# Shaping a minibinder for a PilZ domain-containing protein

The target is a PilZ domain-containing protein from unclassified Marinomonas.

Target sequence: MENVEEIGFTYESSNKRNAVRVDTHGYPLVFHIDSETRFNCTDLSFTGCSLADTPQYELDTLVKFVVTYKGKKVGALIGKMVYARPESTSWQFTKTQEKVQEFIEKFVLQVQKIELKKEAEKRRAEKEAEFLAQDDDDLEPK

Starting binder: NLKEELKRIFKKGQMKIYEKFFDELDALGDDPSEKAEKKLFKKESKAMRKLEKEFKELMKKNQ

Structure prediction before any mutation:
């Protein structure tokens, strides 16, 4: 049995209400304020996110966002700005449409599963390469 | 102080408008028409702009 199941036991087994946070760079997850103003999501949890290249909002500013994924509207939520960095802001969700919350939770869990699987595959490939290299041979395993 | 209390009242007013917006949006059902949703977004925006204007006037008055 691959050790993916062992990793699952050590990672966020109680991810309800816990802040499982995933990197969303490269996913087409976008938060819109209006038709002209939108920001890419760079990380996401059940209760919050970070958005790239936003204005420097004041602490506790409330903003309504419309969330899209792959250009399709998911719905609306209200964020409260809780932390600002030079290149991004972090938001806590204070009110979220039920369908948006369901999407967020499924999305976060799917990304987490993908990342755990990639890590397990990477470790297996590293073990295979290490084993083959023990023969002082320049074979290139697959 | 009075400025901090005015900010708190403003944020509570914002949340009231947002809660009403979400209640009305949910009442449209799972697959609402684009026209019906746009109307609710416009209604929320109008109410929010009115609240923001009132807040600005109160903050200016209390400088």
């Amino acid at each position: 049995m691959e050790n993916v199941e062992e990793i699952g036991f050590t990672y966020e087994s109680s991810n309800k209400r816990n802040a499982v946070r995933v990197d969303t760079h490269g996913y087409p997850l976008v938060f819109h304020i209006d038709s002209e103003t939108r920001f890419n999501c760079t990380d996401l949890s059940f209760t919050g996110c970070s958005l790239a290249d936003t204005p420097q909002y004041e602490l506790d500013t409330l903003v309504k966002f419309v969330v899209t994924y792959k250009g399709k509207k998911v719905g609306a939520l209200i964020g409260k700005m809780v932390y600002a960095r030079p290149e991004s802001t972090s938001w806590q969700f204070t009110k979220t449409q039920e369908k948006v919350q369901e999407f967020i939770e499924k999305f976060v869990l799917q990304v987490q599963k993908i990342e755990l699987k990639k890590e397990a595959e990477k470790r297996r490939a590293e073990k295979e390469a290490e084993f083959l290299a023990q023969d002082d041979d320049d074979l290139e395993p697959k | 102080n009075l400025k901090e209390e005015l900010k708190r009242i403003f944020k509570k007013g914002q949340m009231k408008i947002y809660e009403k917006f979400f209640d009305e949006l949910d009442a449209l059902g799972d697959d609402p028409s684009e026209k019906a949703e746009k109307k609710l977004f416009k209604k929320e925006s109008k109410a929010m702009r009115k609240l923001e204007k009132e807040f600005k006037e109160l903050m200016k008055k209390n400088q």

Every structure and effect described here comes from computer prediction, not measurement.

## The hydrophobic face of helix 1

Problem: On binder helix 1, Y18 rests against target K64 and I78, and F21 against K64. What do Y18K and F21G do together?

Solution: The variant ranks worse than the start and cannot be placed reliably on the target. Losing two rings probably removes useful packing, and glycine may loosen the helix.

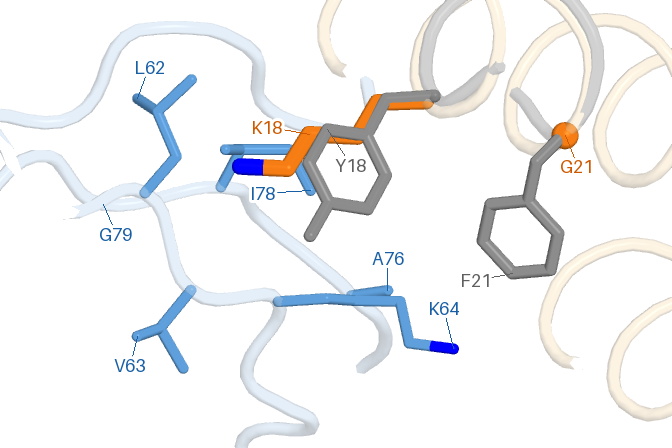
Y18K and F21G are laid onto the earlier pose near target L62, K64 and I78, with old side chains gray, new ones orange and target residues blue. Here and below, any dashes link polar atoms that lie close in one sampled model; a bond that most other predictions lack is treated as absent in the text.

Problem: Binder F22 touches target A76, L77, I78, K95, T96 and Q97, while L25 touches Q97. How does F22L with L25E fare?

Solution: Predicted binding is weaker. No dependable pose emerges, and neither substitution can be blamed alone.

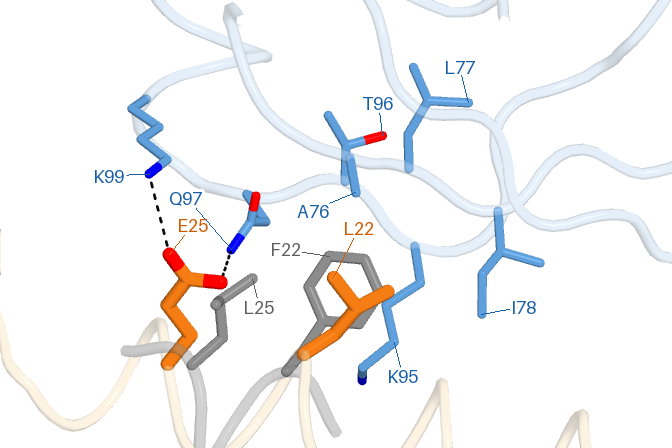
F22L and L25E are shown near target A76, I78, K95 and Q97.

Problem: What if L25D alone puts a negative charge where the binder's leucine meets target Q97?

Solution: In this background it is expected to hurt. The binder's placement is uncertain, so contacts offer no explanation.

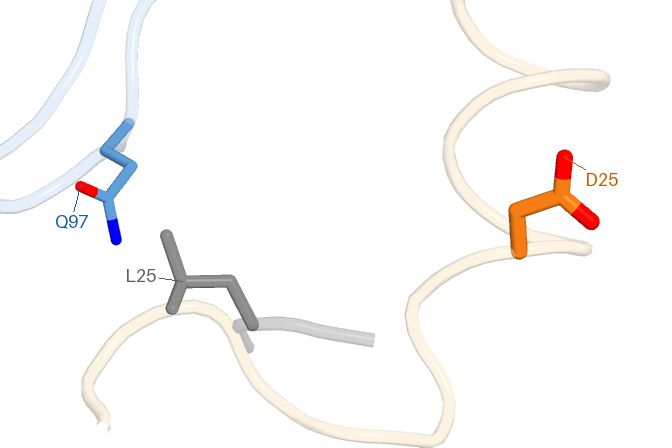
L25D is overlaid on the earlier pose beside target Q97.

Problem: Y18P exchanges the binder ring lying on target K64 and I78 for proline. What follows?

Solution: It ranks lower, with no trustworthy pose. Proline lacks both the aromatic surface and a backbone hydrogen bond donor, so it may disturb packing and helix alike. The start remains the working design.

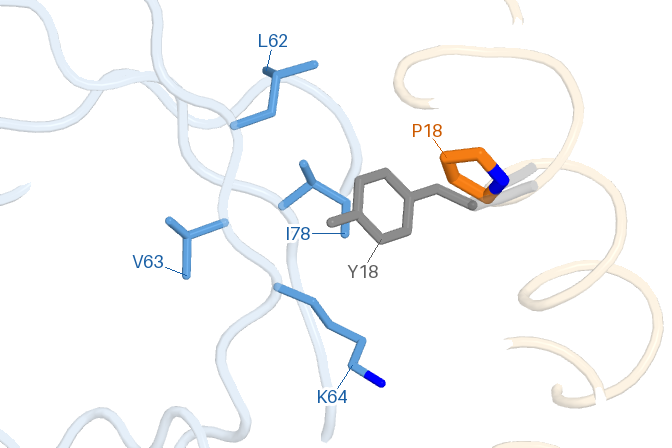
Y18P is overlaid on the earlier pose by target L62, V63, K64 and I78.

## Around target K95 and K64

Problem: F22L shrinks the binder side chain spanning target A76 to I78 and K95 to Q97. S45D changes a helix 2 residue with no lasting target contact. What is their joint effect?

Solution: The variant ranks far better and becomes the working design. L22 keeps target A76, I78, K95 and T96, while D45 has no steady partner. Binder D23 gains a salt bridge to target K95, and D26 touches and hydrogen-bonds to Q97. Leucine may let the helix settle differently, but either substitution could be responsible.

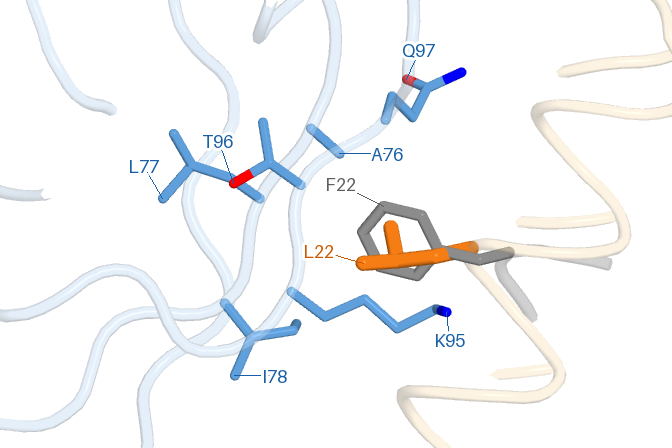
F22L is shown among target A76, L77, I78, K95, T96 and Q97.

Problem: Binder L22 now contacts target A76, I78, K95 and T96, and D23 pairs with K95. What happens with L22F and D23E?

Solution: Predicted binding is much weaker. F22 regains target L77 and Q97, but E23 lacks the salt bridge, and binder D26 loses target Q97 and the E98 backbone. The larger side chains may displace these polar contacts.

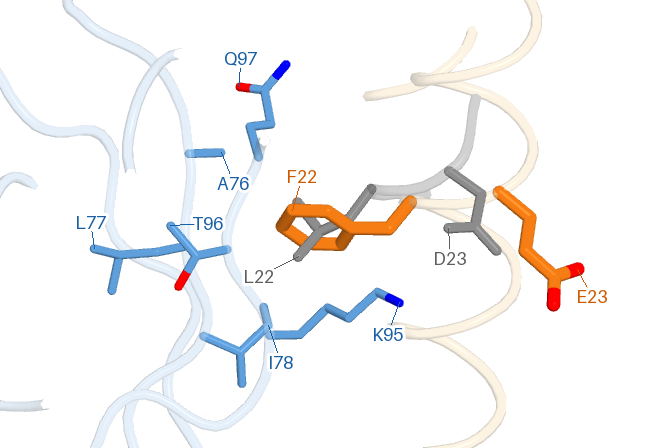
L22F and D23E appear beside target A76, I78, K95 and Q97.

Problem: On binder helix 2, E44 lies against target K64 in a salt bridge, while K61 has no regular target partner. Where does E44F with K61E rank?

Solution: Far lower, and without a reliable pose. Phenylalanine cannot form the salt bridge, a plausible cause, though the charge reversal at 61 may contribute.

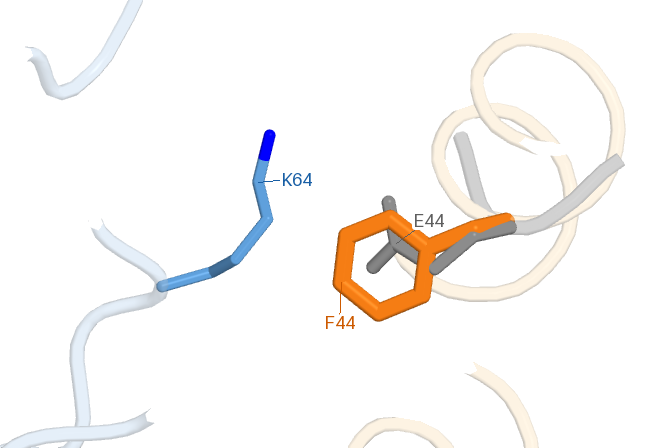
E44F is shown next to target K64.

Problem: Binder Y18 leans on target K64 and I78. How does Y18L, a smaller hydrophobic choice, compare?

Solution: The predicted effect is strongly negative. L18 touches target L62 and I78 but not K64, and binder D26 loses its hydrogen bond to the target's E98 backbone. Leucine suits helices, so tyrosine's ring or hydroxyl probably matters.

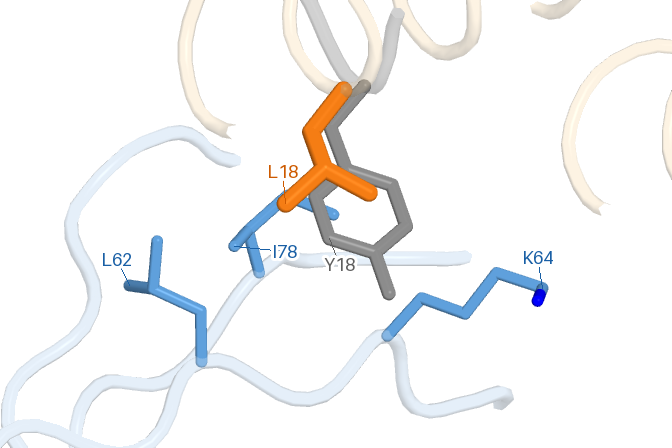
Y18L appears with target L62, K64 and I78.

## Helix 1 near target Q97 and K95

Problem: Binder L25 still meets target Q97. What does L25D do with L22 and D45 present?

Solution: Predicted binding is stronger, and D25 joins the working design. It forms a salt bridge with target K73 and a hydrogen bond to Q97. Binder M15 gains target I78, and Y18 touches L62 and hydrogen-bonds to its backbone, although the D23 salt bridge and D26's hydrogen bond to Q97 disappear. The same substitution ranks worse in the starting design, so aspartate probably pays only when the surrounding sequence positions it near these polar partners.

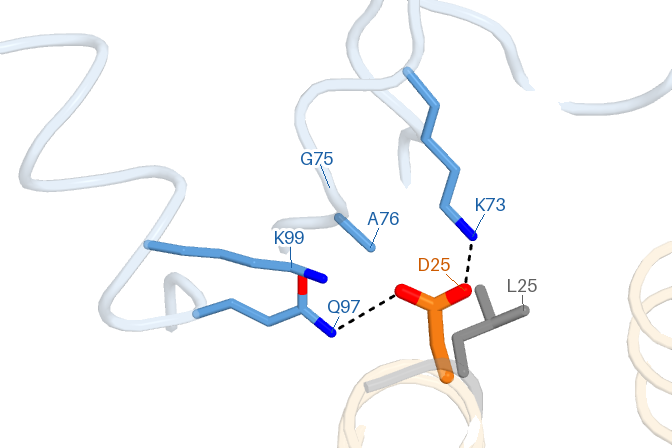
L25D is shown near target K73, Q97 and K99, with the old binder laid onto the new pose.

Problem: Binder E19 rests on target K95, and F21 covers K64, V66 and A76. What comes of E19K with F21L?

Solution: The pair ranks worse. K19 only grazes target I78, and L21 keeps just K64. Repulsion from target K95, reduced hydrophobic coverage or both could account for it.

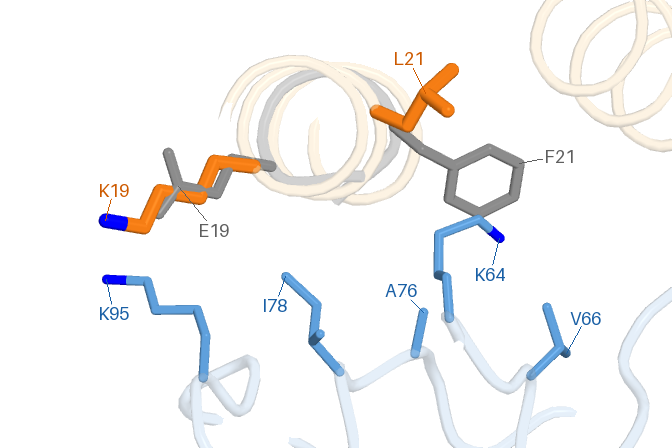
F21L and E19K appear with target K64, V66, A76, I78 and K95.

## Outside the contact surface

Problem: M48, on binder helix 2, makes no consistent contact with the target. What does M48V do?

Solution: It is expected to hurt considerably. V48 also lacks a target partner, yet binder F21 loses target V66 and A76, and D25 its hydrogen bond to Q97. Valine is smaller and less suited to helices, so it may alter how the binder supports its interface.

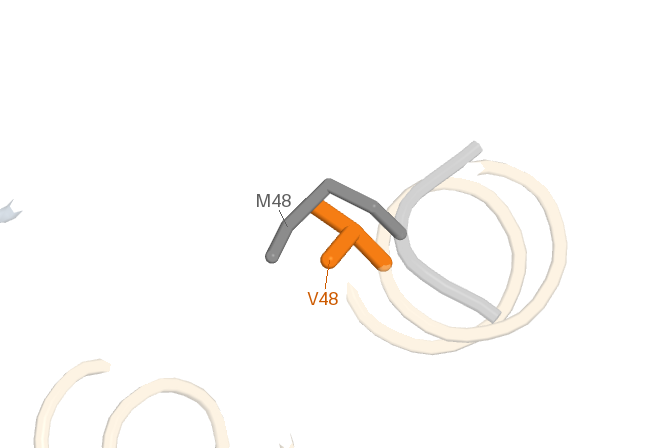
M48V is shown with no target residue close enough to draw.

Problem: L6, early in binder helix 1, likewise has no stable target contact. How about its isomer, through L6I?

Solution: This ranks much lower. I6 stays off the interface, while binder F21 loses target K64, V66 and A76. Branching nearer the backbone might shift the binder's internal packing.

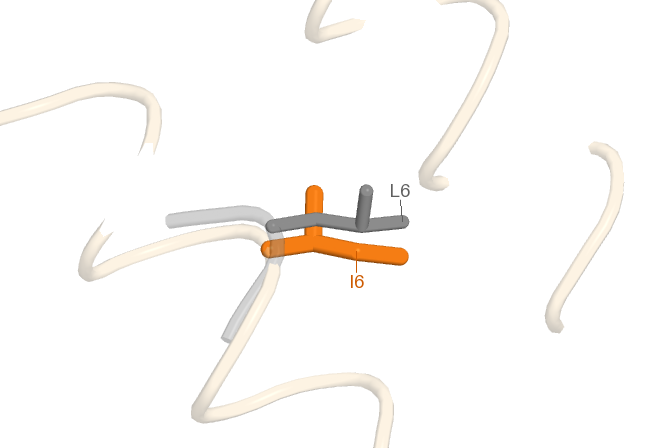
L6I is shown without any nearby target residue.

## The centre and the margins

Problem: Binder L22 nestles against target A76, L77, I78, K95 and Q97, and its backbone hydrogen-bonds to Q97. What is the effect of L22I?

Solution: Predicted binding is far weaker. I22 retains the hydrogen bond but touches only I78 and Q97, and binder F21 loses target A76. With size unchanged, shape appears to be the issue.

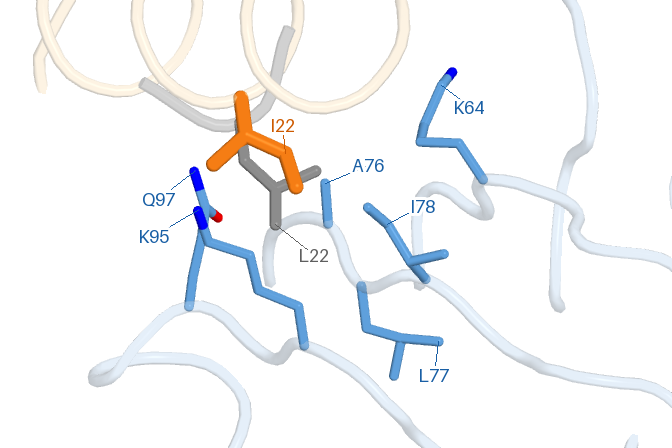
L22I appears among target A76, L77, I78, K95 and Q97.

Problem: K11, on binder helix 1, hydrogen-bonds to the backbone of target D60. How does K11T fare?

Solution: It ranks far worse, and its position on the target is unresolved. Threonine is probably too short to make the same bond.

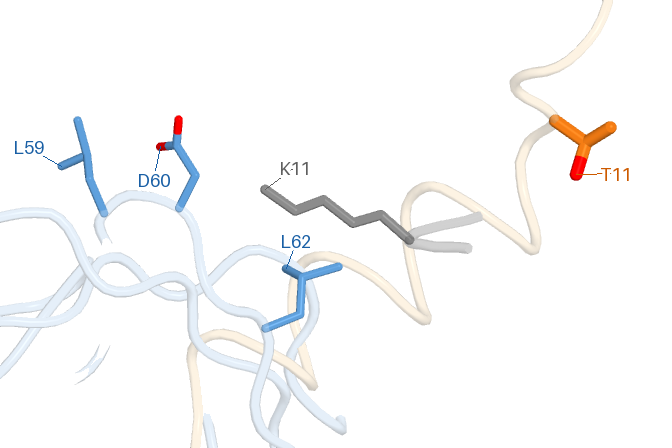
K11T is overlaid on the earlier pose near target L59, D60 and L62.

Problem: E34, on binder helix 2, has no persistent target partner. What happens when E34D shortens it but keeps the charge?

Solution: The predicted effect is large and negative. D34 finds no partner either, and binder F21 loses target K64, V66 and A76. Direct contacts do not explain this, though aspartate's lower helix propensity might.

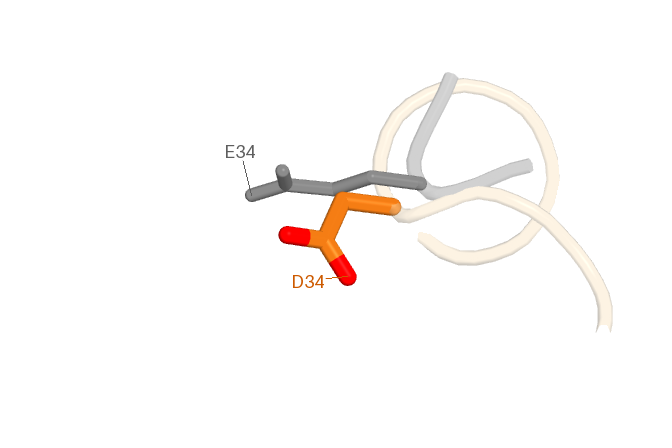
E34D is shown with no target residue in drawing range.

Problem: L22M puts a flexible chain where the binder's leucine meets target A76, L77, I78, K95 and Q97. Where does it rank?

Solution: Far below the working design. M22 keeps A76, I78 and Q97, including the backbone hydrogen bond, but misses L77 and K95. Binder F21 again loses target A76. Leucine's branched tip seems to fit this patch better.

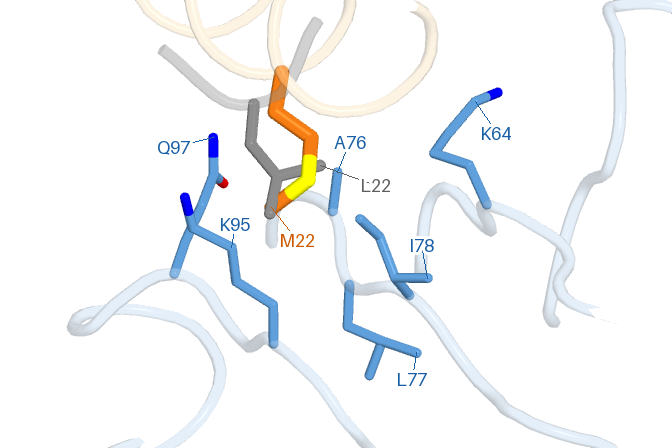
L22M appears among target A76, L77, I78, K95 and Q97.

## The whole interface

The best design carries F22L, L25D and S45D, and ranks far better than the start.

Final binder: NLKEELKRIFKKGQMKIYEKFLDEDDALGDDPSEKAEKKLFKKEDKAMRKLEKEFKELMKKNQ

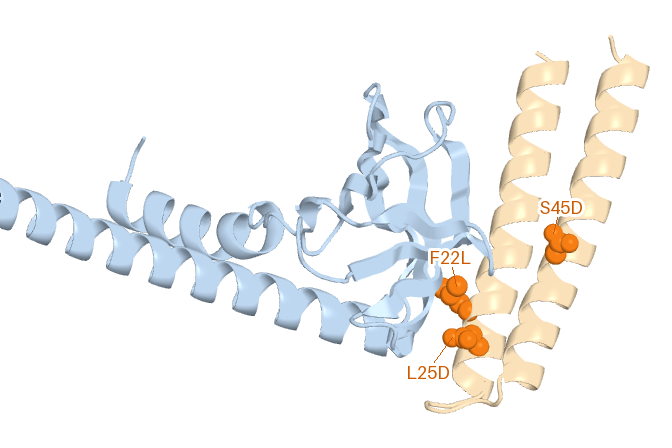
The final complex has the target pale blue and the binder pale orange, with the side chains changed by F22L, L25D and S45D as orange spheres.

The predictions favor a hydrophobic face on binder helix 1: tyrosine at 18 over target L62, V63, K64 and I78, and leucine at 22 against A76, L77, I78, K95 and Q97. Binder M15 and F21 extend that face. F21 is never changed alone, but its contacts shrink in many lower-ranked variants.

Around this centre, they favor polar partners: binder K11 for the target's D60 backbone, E37 for K73 and E44 for K64, though neither glutamate is tested alone. Aspartate at 25 suits target K73 and Q97 once binder L22 and D45 are present.

They disfavor proline or leucine at 18, isoleucine or methionine at 22, and threonine at 11. Even conservative substitutions at binder L6, E34 and M48 are expected to hurt badly, so a residue outside the interface should not be assumed free to change.